# Reshaping an antibody Fv against a YCII-related protein

The starting design is an antibody Fv that sits across two helices and the nearby loops of its target, a YCII-related domain-containing protein from Actinomycetes.

Target: MDFVLLIHGDEMLWDAFSESERTRMAEAHRQFGRAMVMAGVKVKYGAGLTRSREGKLVRPDGPAVAGPYAVGREQIGGIWIIEVKSAEEAEAWARKMPYAPGDIVEVRPCDPTA

Starting design: VH: QVQLQESGPGLVKPSETLSLTCTVSGFSVSDSFLHWVRQAPGKGLEWLGVIFYDGDTEYNTPFTSRLTISVDTSKNQFSLKLSSVTAADTAVYYCARQIGSPLEHWGQGTLVTVSS VL: EIVLTQSPDFQSVTPKEKVTITCRASQSVADLLHWYQQKPDQSPKLLIKHSDELHSGIPSRFSGSGSGTDFTLTINSLEAEDAATYYCQQIMDVPATFGQGTKLEIK

All structures and outcomes here are computed predictions, untested by experiment. H: and L: mark the binder's heavy and light chains, and unprefixed residues belong to the target. Numbering runs sequentially along each chain.

The heavy chain gathers around Arg34, Val37 and Met38 on one helix. The light chain shares Met38, covers Glu89, Ala92 and Trp93 on the other helix, and forms salt bridges with Lys85 and Lys96.

## Round 1: H:phenylalanine 33 to valine, L:leucine 32 to glycine, L:glutamate 53 to threonine

What happens when three side chains shrink together?

Result: The variant is predicted to bind worse than the start, which remains the current lead. H:Phe33 originally rests on Val37 and Met38, L:Leu32 covers Glu89 and Trp93, and L:Glu53 pairs with Lys85. The variant has no reliable placement, so lost packing and charge pairing are only plausible causes.

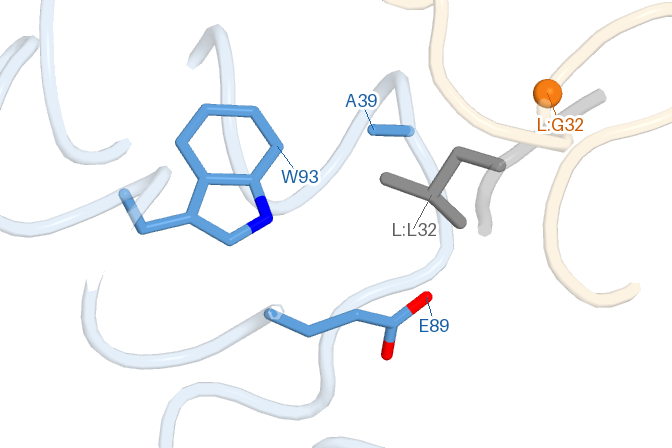
L:leucine 32 to glycine near Ala39, Glu89 and Trp93, with the old side chain gray, the new orange and target residues blue. Here and below, any dashes link polar atoms that lie close in one sampled model; the text counts only contacts that most of the models share.

## Round 2: H:glycine 100 to arginine

What does a long, positive side chain do in CDR-H3?

Result: It is predicted to be tolerated, without improving on the current lead. H:Gly100 only grazes Ala39 and Gly40. Arginine adds a similarly faint touch on Glu83 but forms no steady salt bridge.

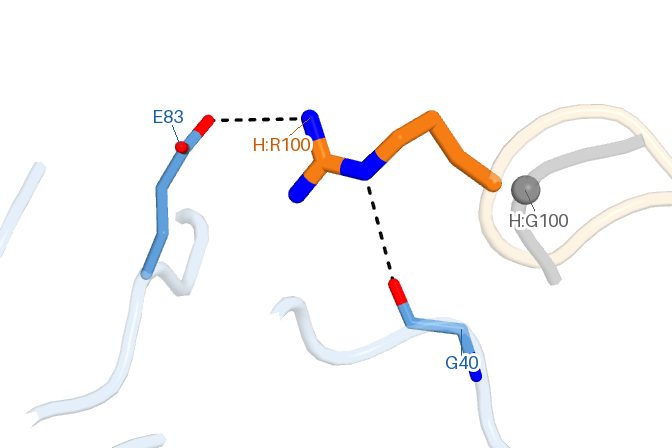
H:glycine 100 to arginine beside Gly40 and Glu83.

## Round 3: H:phenylalanine 52 to leucine, L:leucine 32 to lysine, L:aspartate 93 to glycine

How does the design fare with one ring fewer and a more positive light chain?

Result: Predicted affinity falls, and the changes are dropped. They disturb H:Phe52 on Arg34 and Met38, L:Leu32 on Glu89 and Trp93, and the salt bridge from L:Asp93 to Lys96. The new pose is uncertain, and no single change can be blamed.

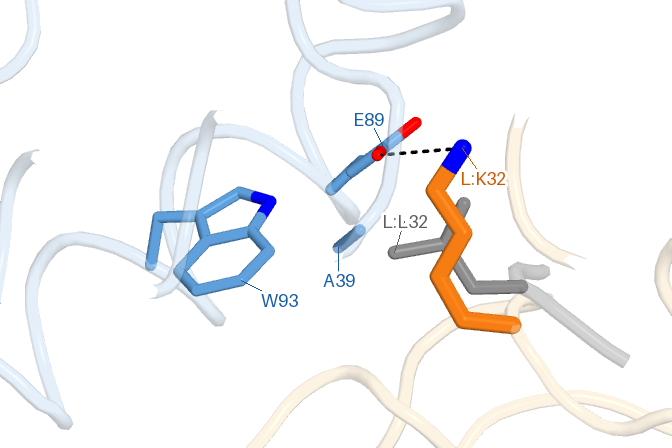
L:leucine 32 to lysine near Ala39, Glu89 and Trp93.

## Round 4: L:histidine 50 to glutamine

Does it matter which polar residue sits here in CDR-L2?

Result: Predicted affinity holds level, so histidine stays. A backbone hydrogen bond with Lys85 gives way to packing against the same residue, apparently an even trade.

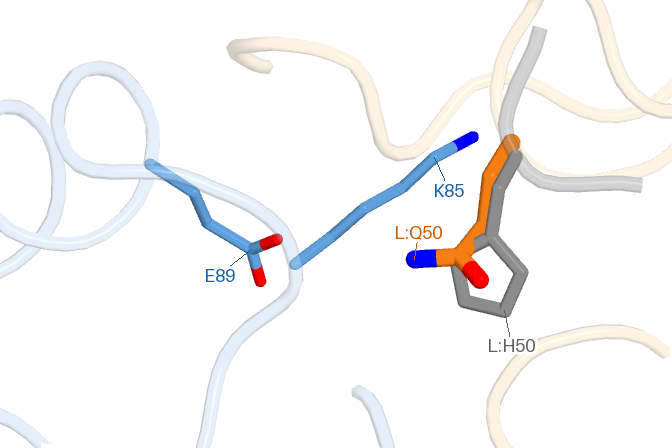
L:histidine 50 to glutamine beside Lys85 and Glu89.

## Round 5: L:leucine 32 to tyrosine

What does a ring bearing a hydroxyl do in CDR-L1?

Result: It brings a large predicted gain, and this variant becomes the current lead. Leucine lies against Glu89 and Trp93. Tyrosine keeps both contacts, hydrogen bonds to both residues, and also reaches Ala39 and Val41.

The site mixes nonpolar surface with polar groups, and tyrosine probably suits it by serving both. Nearby, L:Asp31 replaces L:Ala30 against Glu89, and L:His50 loses its backbone hydrogen bond with Lys85.

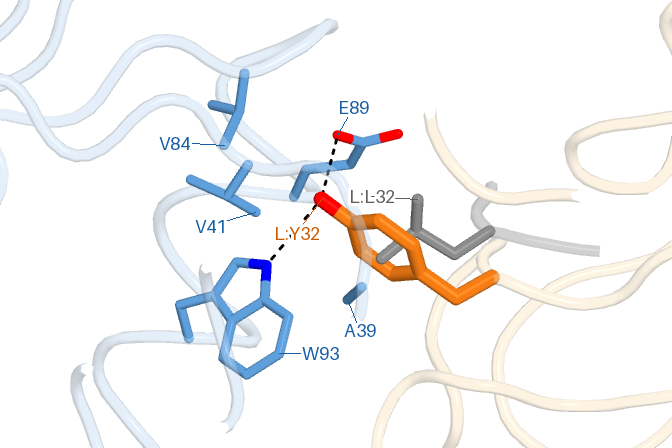
L:leucine 32 to tyrosine among Ala39, Val41, Val84, Glu89 and Trp93.

## Round 6: H:phenylalanine 52 to tyrosine, H:aspartate 56 to asparagine, L:isoleucine 91 to leucine

What do three conservative changes add up to?

Result: They give a large predicted loss and are discarded. In the current lead, H:Phe52 and H:Asp56 both meet Arg34, while L:Ile91 touches Met38. Neutral asparagine cannot keep aspartate's salt bridge, which may contribute, but the variant cannot be positioned reliably enough to tell.

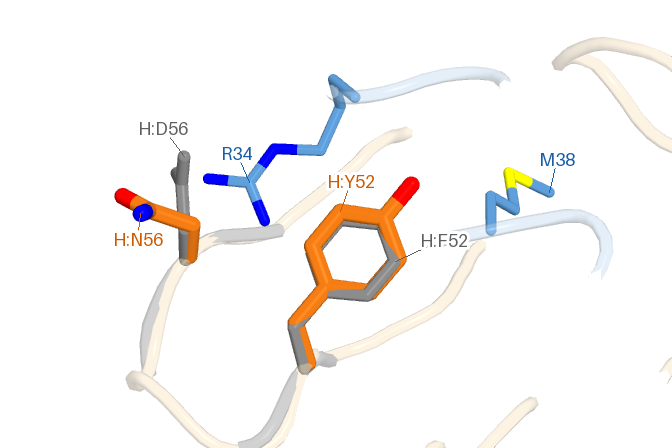
H:phenylalanine 52 to tyrosine and H:aspartate 56 to asparagine near Arg34 and Met38, with the variant overlaid on the earlier pose.

## Round 7: H:serine 101 to glycine, L:tyrosine 32 to tryptophan, L:glutamate 53 to aspartate

What if one ring grows while two other residues shrink?

Result: The variant is predicted to bind far worse, so the current lead stands. Glycine lacks the hydroxyl that H:Ser101 offers the Ala39 backbone, tryptophan lacks tyrosine's hydroxyl beside Glu89 and Trp93, and aspartate has less reach toward Lys85. With no trustworthy pose, each remains a suspect.

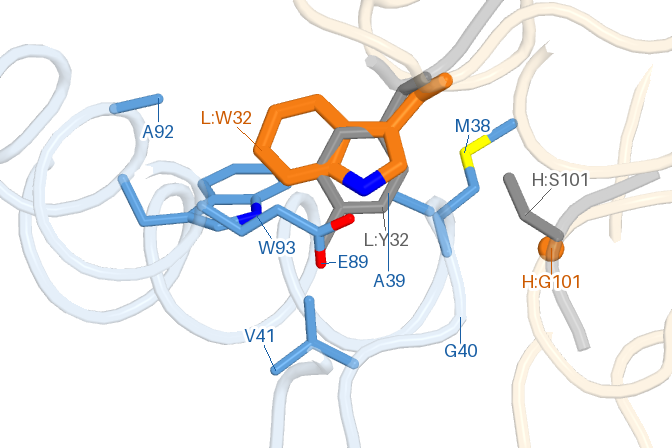
L:tyrosine 32 to tryptophan and H:serine 101 to glycine near Ala39, Val41, Glu89 and Trp93.

## Round 8: H:tyrosine 53 to proline, L:isoleucine 91 to valine, L:methionine 92 to phenylalanine

How does a proline in CDR-H2 combine with redistributed bulk in CDR-L3?

Result: Predicted affinity rises, and all three changes enter the current lead. L:Phe92 covers Ala92, Trp93 and Lys96 just as methionine does, perhaps more snugly with its rigid ring. At L:91 the contact moves from Met38 to Ala39, while neither residue at H:53 holds a steady contact.

Elsewhere, H:Phe52 gains Val37 and L:Val94 gains Ala35, though L:Ser67 loses its hydrogen bond to Glu88. The credit belongs to the set, since no change is tested alone.

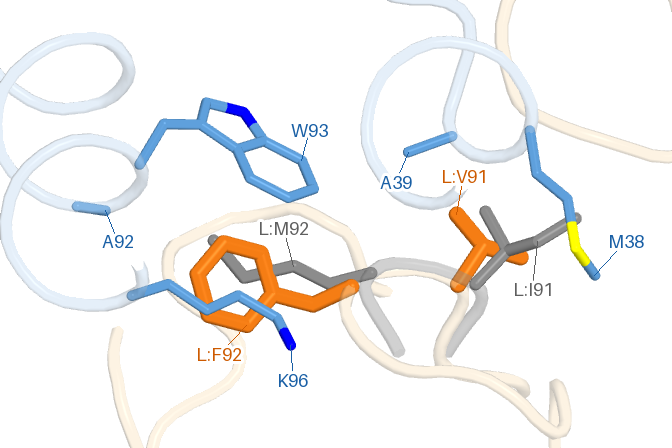
L:methionine 92 to phenylalanine and L:isoleucine 91 to valine near Met38, Ala39, Ala92, Trp93 and Lys96.

## Round 9: H:phenylalanine 33 to lysine, L:tyrosine 32 to aspartate, L:phenylalanine 92 to valine

What follows when three rings become charged or smaller side chains?

Result: Predicted affinity falls sharply, and the rings stay. They cover Val37 and the surface around Trp93. No dependable pose emerges, but stripping that cover and placing an acid near Glu89 could both be costly.

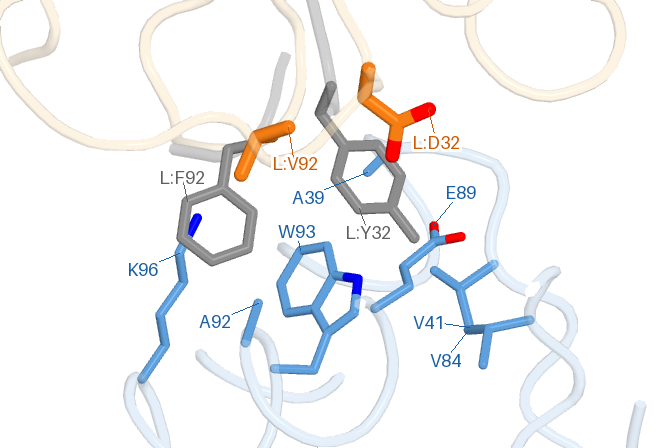
L:tyrosine 32 to aspartate and L:phenylalanine 92 to valine near Glu89, Ala92, Trp93 and Lys96.

## Round 10: L:aspartate 31 to serine

How much does this negative charge in CDR-L1 matter?

Result: Its removal is predicted to be tolerated, and the current lead is unchanged. Aspartate pairs with Lys85 but sits close to the like-charged Glu89, so serine may shed an attraction and a repulsion together. L:Asp52 also loses its bridge to Lys85, while L:His50 gains packing there.

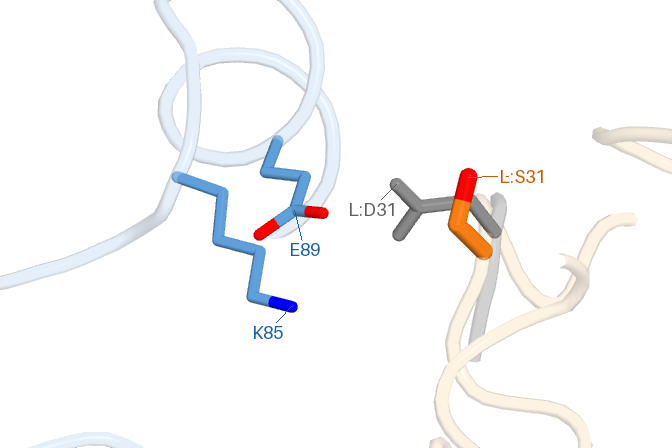
L:aspartate 31 to serine beside Lys85 and Glu89.

## Round 11: H:threonine 57 to tryptophan, L:aspartate 52 to tryptophan, L:phenylalanine 92 to glutamine

What comes of adding two large rings and removing another?

Result: The set is predicted to be severely damaging and is not kept. H:Trp57, like threonine, merely brushes Arg34, and L:Trp52 gives up the Lys85 salt bridge without finding another partner. L:Gln92 retains Trp93 and Lys96 but loses Ala92. L:Asp31 loses its Lys85 bridge too, and new contacts from L:Gln27 and L:His50 apparently fail to compensate.

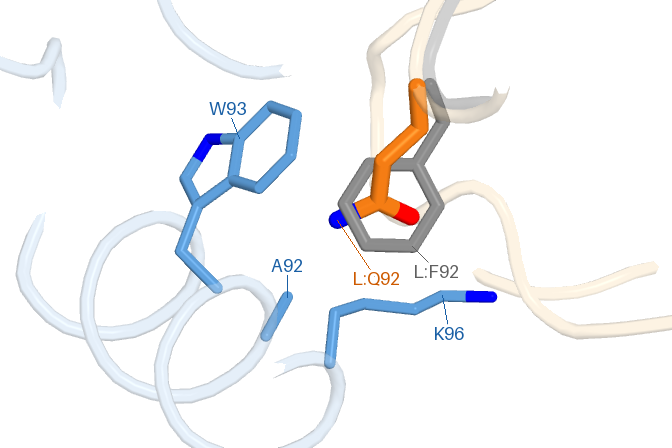
L:phenylalanine 92 to glutamine beside Ala92, Trp93 and Lys96.

## Round 12: H:glutamine 98 to asparagine, L:phenylalanine 92 to valine, L:valine 94 to isoleucine

How do the two CDR3 loops respond to resized side chains?

Result: The predicted loss is large, leaving the current lead in place. A shorter amide may miss the Met38 backbone, valine may cover less of Trp93, and isoleucine may crowd Ala35 and Met38. These ideas rest on the old contacts, because the new arrangement is unresolved.

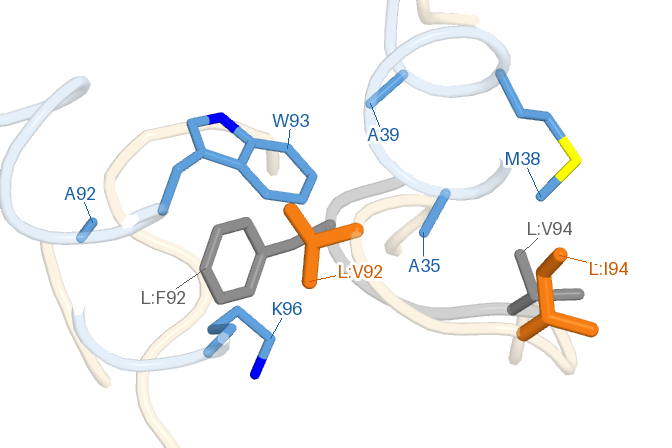
L:phenylalanine 92 to valine and L:valine 94 to isoleucine near Ala35, Met38, Trp93 and Lys96.

## Round 13: H:aspartate 56 to glutamate, H:serine 101 to threonine, L:valine 91 to methionine

What if three residues grow but keep their chemical character?

Result: The variant is predicted to bind much worse and is set aside. H:Glu56 still pairs with Arg34, and H:Thr101 still bonds to the Ala39 backbone. L:Met91 touches Met38 instead of Ala39, and H:Phe52 leaves Arg34 as H:Glu58 settles against it. These modest shifts do not explain so large a loss.

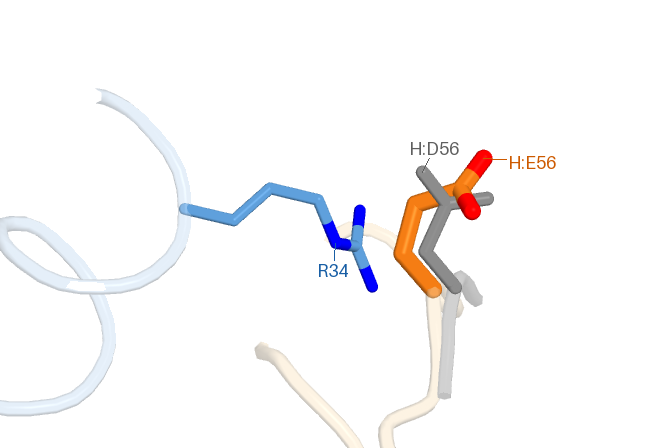
H:aspartate 56 to glutamate beside Arg34.

## Round 14: H:phenylalanine 52 to aspartate, H:glutamine 98 to histidine, L:aspartate 31 to glutamine

What does another acid in CDR-H2 do alongside two polar swaps?

Result: Predicted affinity falls steeply, and nothing carries forward. Despite its complementary charge, H:Asp52 hardly meets Arg34, and the ring's packing on Arg34 and Val37 disappears. H:His98 touches Met38 without glutamine's hydrogen bond, L:Gln31 cannot form the Lys85 salt bridge, and the whole binder shifts.

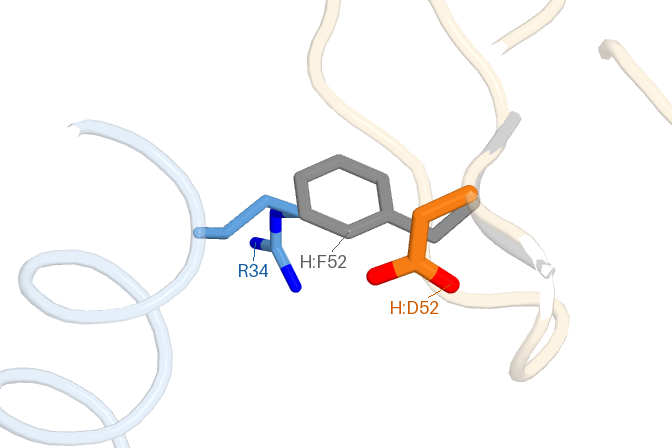
H:phenylalanine 52 to aspartate beside Arg34, with the old binder overlaid on the new pose.

## Round 15: H:phenylalanine 52 to asparagine

What happens when this position alone becomes a small, neutral amide?

Result: A large predicted loss follows, so phenylalanine stays. The ring lies against Arg34 and Val37, whereas asparagine makes no lasting contact. Farther away, L:Asp52 loses Lys85 and L:Val94 loses Ala35, suggesting that the ring helps seat both chains.

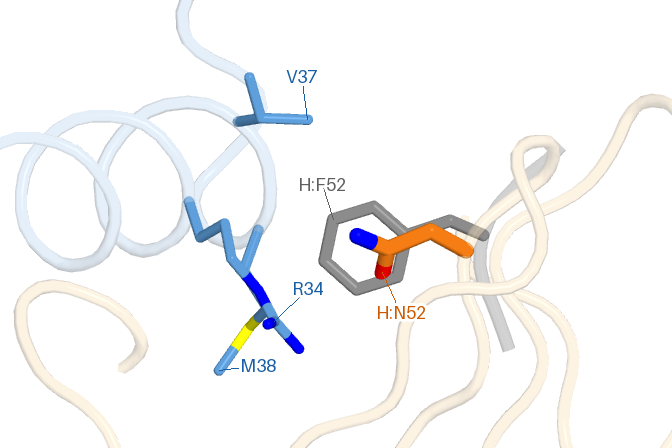
H:phenylalanine 52 to asparagine near Arg34, Val37 and Met38.

## Round 16: L:aspartate 31 to glycine

What if this side chain goes entirely?

Result: Predicted binding is about the same, and the current lead stands. Glycine forfeits the Lys85 bridge and only skims Glu89, while L:Phe92 gains a backbone hydrogen bond with Lys96. As with serine, lost attraction and relieved repulsion may cancel.

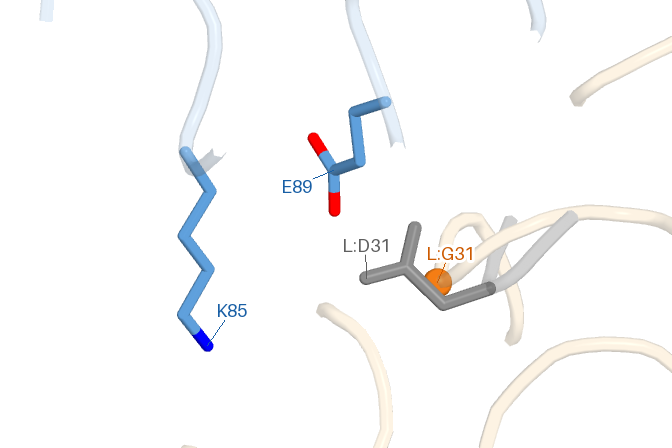
L:aspartate 31 to glycine beside Lys85 and Glu89.

## Round 17: L:aspartate 93 to tyrosine

How does a ring compare with an acid here in CDR-L3?

Result: The change is predicted to be tolerated but is not adopted. Tyrosine still leans on Lys96, without the salt bridge. New packing of H:Glu58 on Met38 and a backbone hydrogen bond between L:Phe92 and Lys96 may make up the difference.

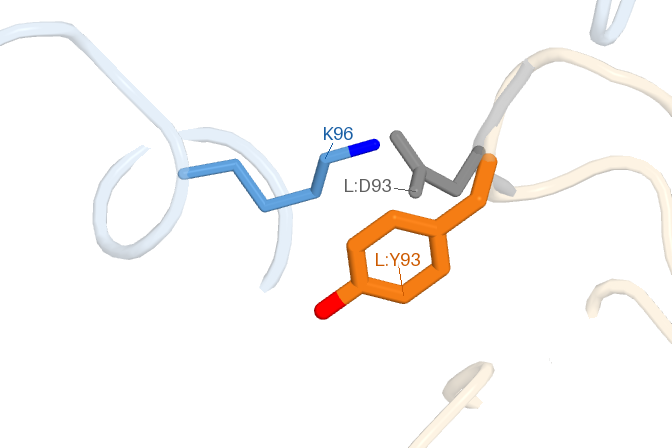
L:aspartate 93 to tyrosine beside Lys96.

## What does this target want from a binder?

The best design comes from round 8 and is predicted to bind far better than the start, with a confidently modelled interface. It carries L:Tyr32 from round 5, plus H:Pro53, L:Val91 and L:Phe92.

Final design: VH: QVQLQESGPGLVKPSETLSLTCTVSGFSVSDSFLHWVRQAPGKGLEWLGVIFPDGDTEYNTPFTSRLTISVDTSKNQFSLKLSSVTAADTAVYYCARQIGSPLEHWGQGTLVTVSS VL: EIVLTQSPDFQSVTPKEKVTITCRASQSVADYLHWYQQKPDQSPKLLIKHSDELHSGIPSRFSGSGSGTDFTLTINSLEAEDAATYYCQQVFDVPATFGQGTKLEIK

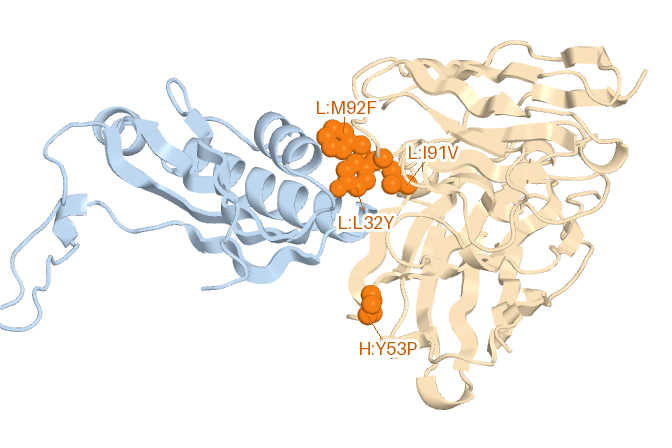
The final complex, with the target pale blue, the binder pale orange and side chains that differ from the start as orange spheres.

The predictions most clearly favor two rings: tyrosine at L:32, which packs and hydrogen bonds at Glu89 and Trp93, and phenylalanine at H:52, against Arg34 and Val37. Single changes support both.

Less certainly, combined changes favor H:Phe33 on Val37, L:Phe92 across Ala92, Trp93 and Lys96, and a compact L:Val91 by Ala39. They also favor keeping H:Asp56 for Arg34, H:Gln98 and H:Ser101 for the target backbone, and the CDR-L2 acids for Lys85. The salt bridges at L:31 and L:93 each appear dispensable, and L:50 and H:100 accept the replacements tried.

The predictions argue against trading the contacting rings for small or charged residues. They also warn against assuming that similar side chains are interchangeable, since several conservative combinations around Arg34, Met38 and Ala39 bring large predicted losses.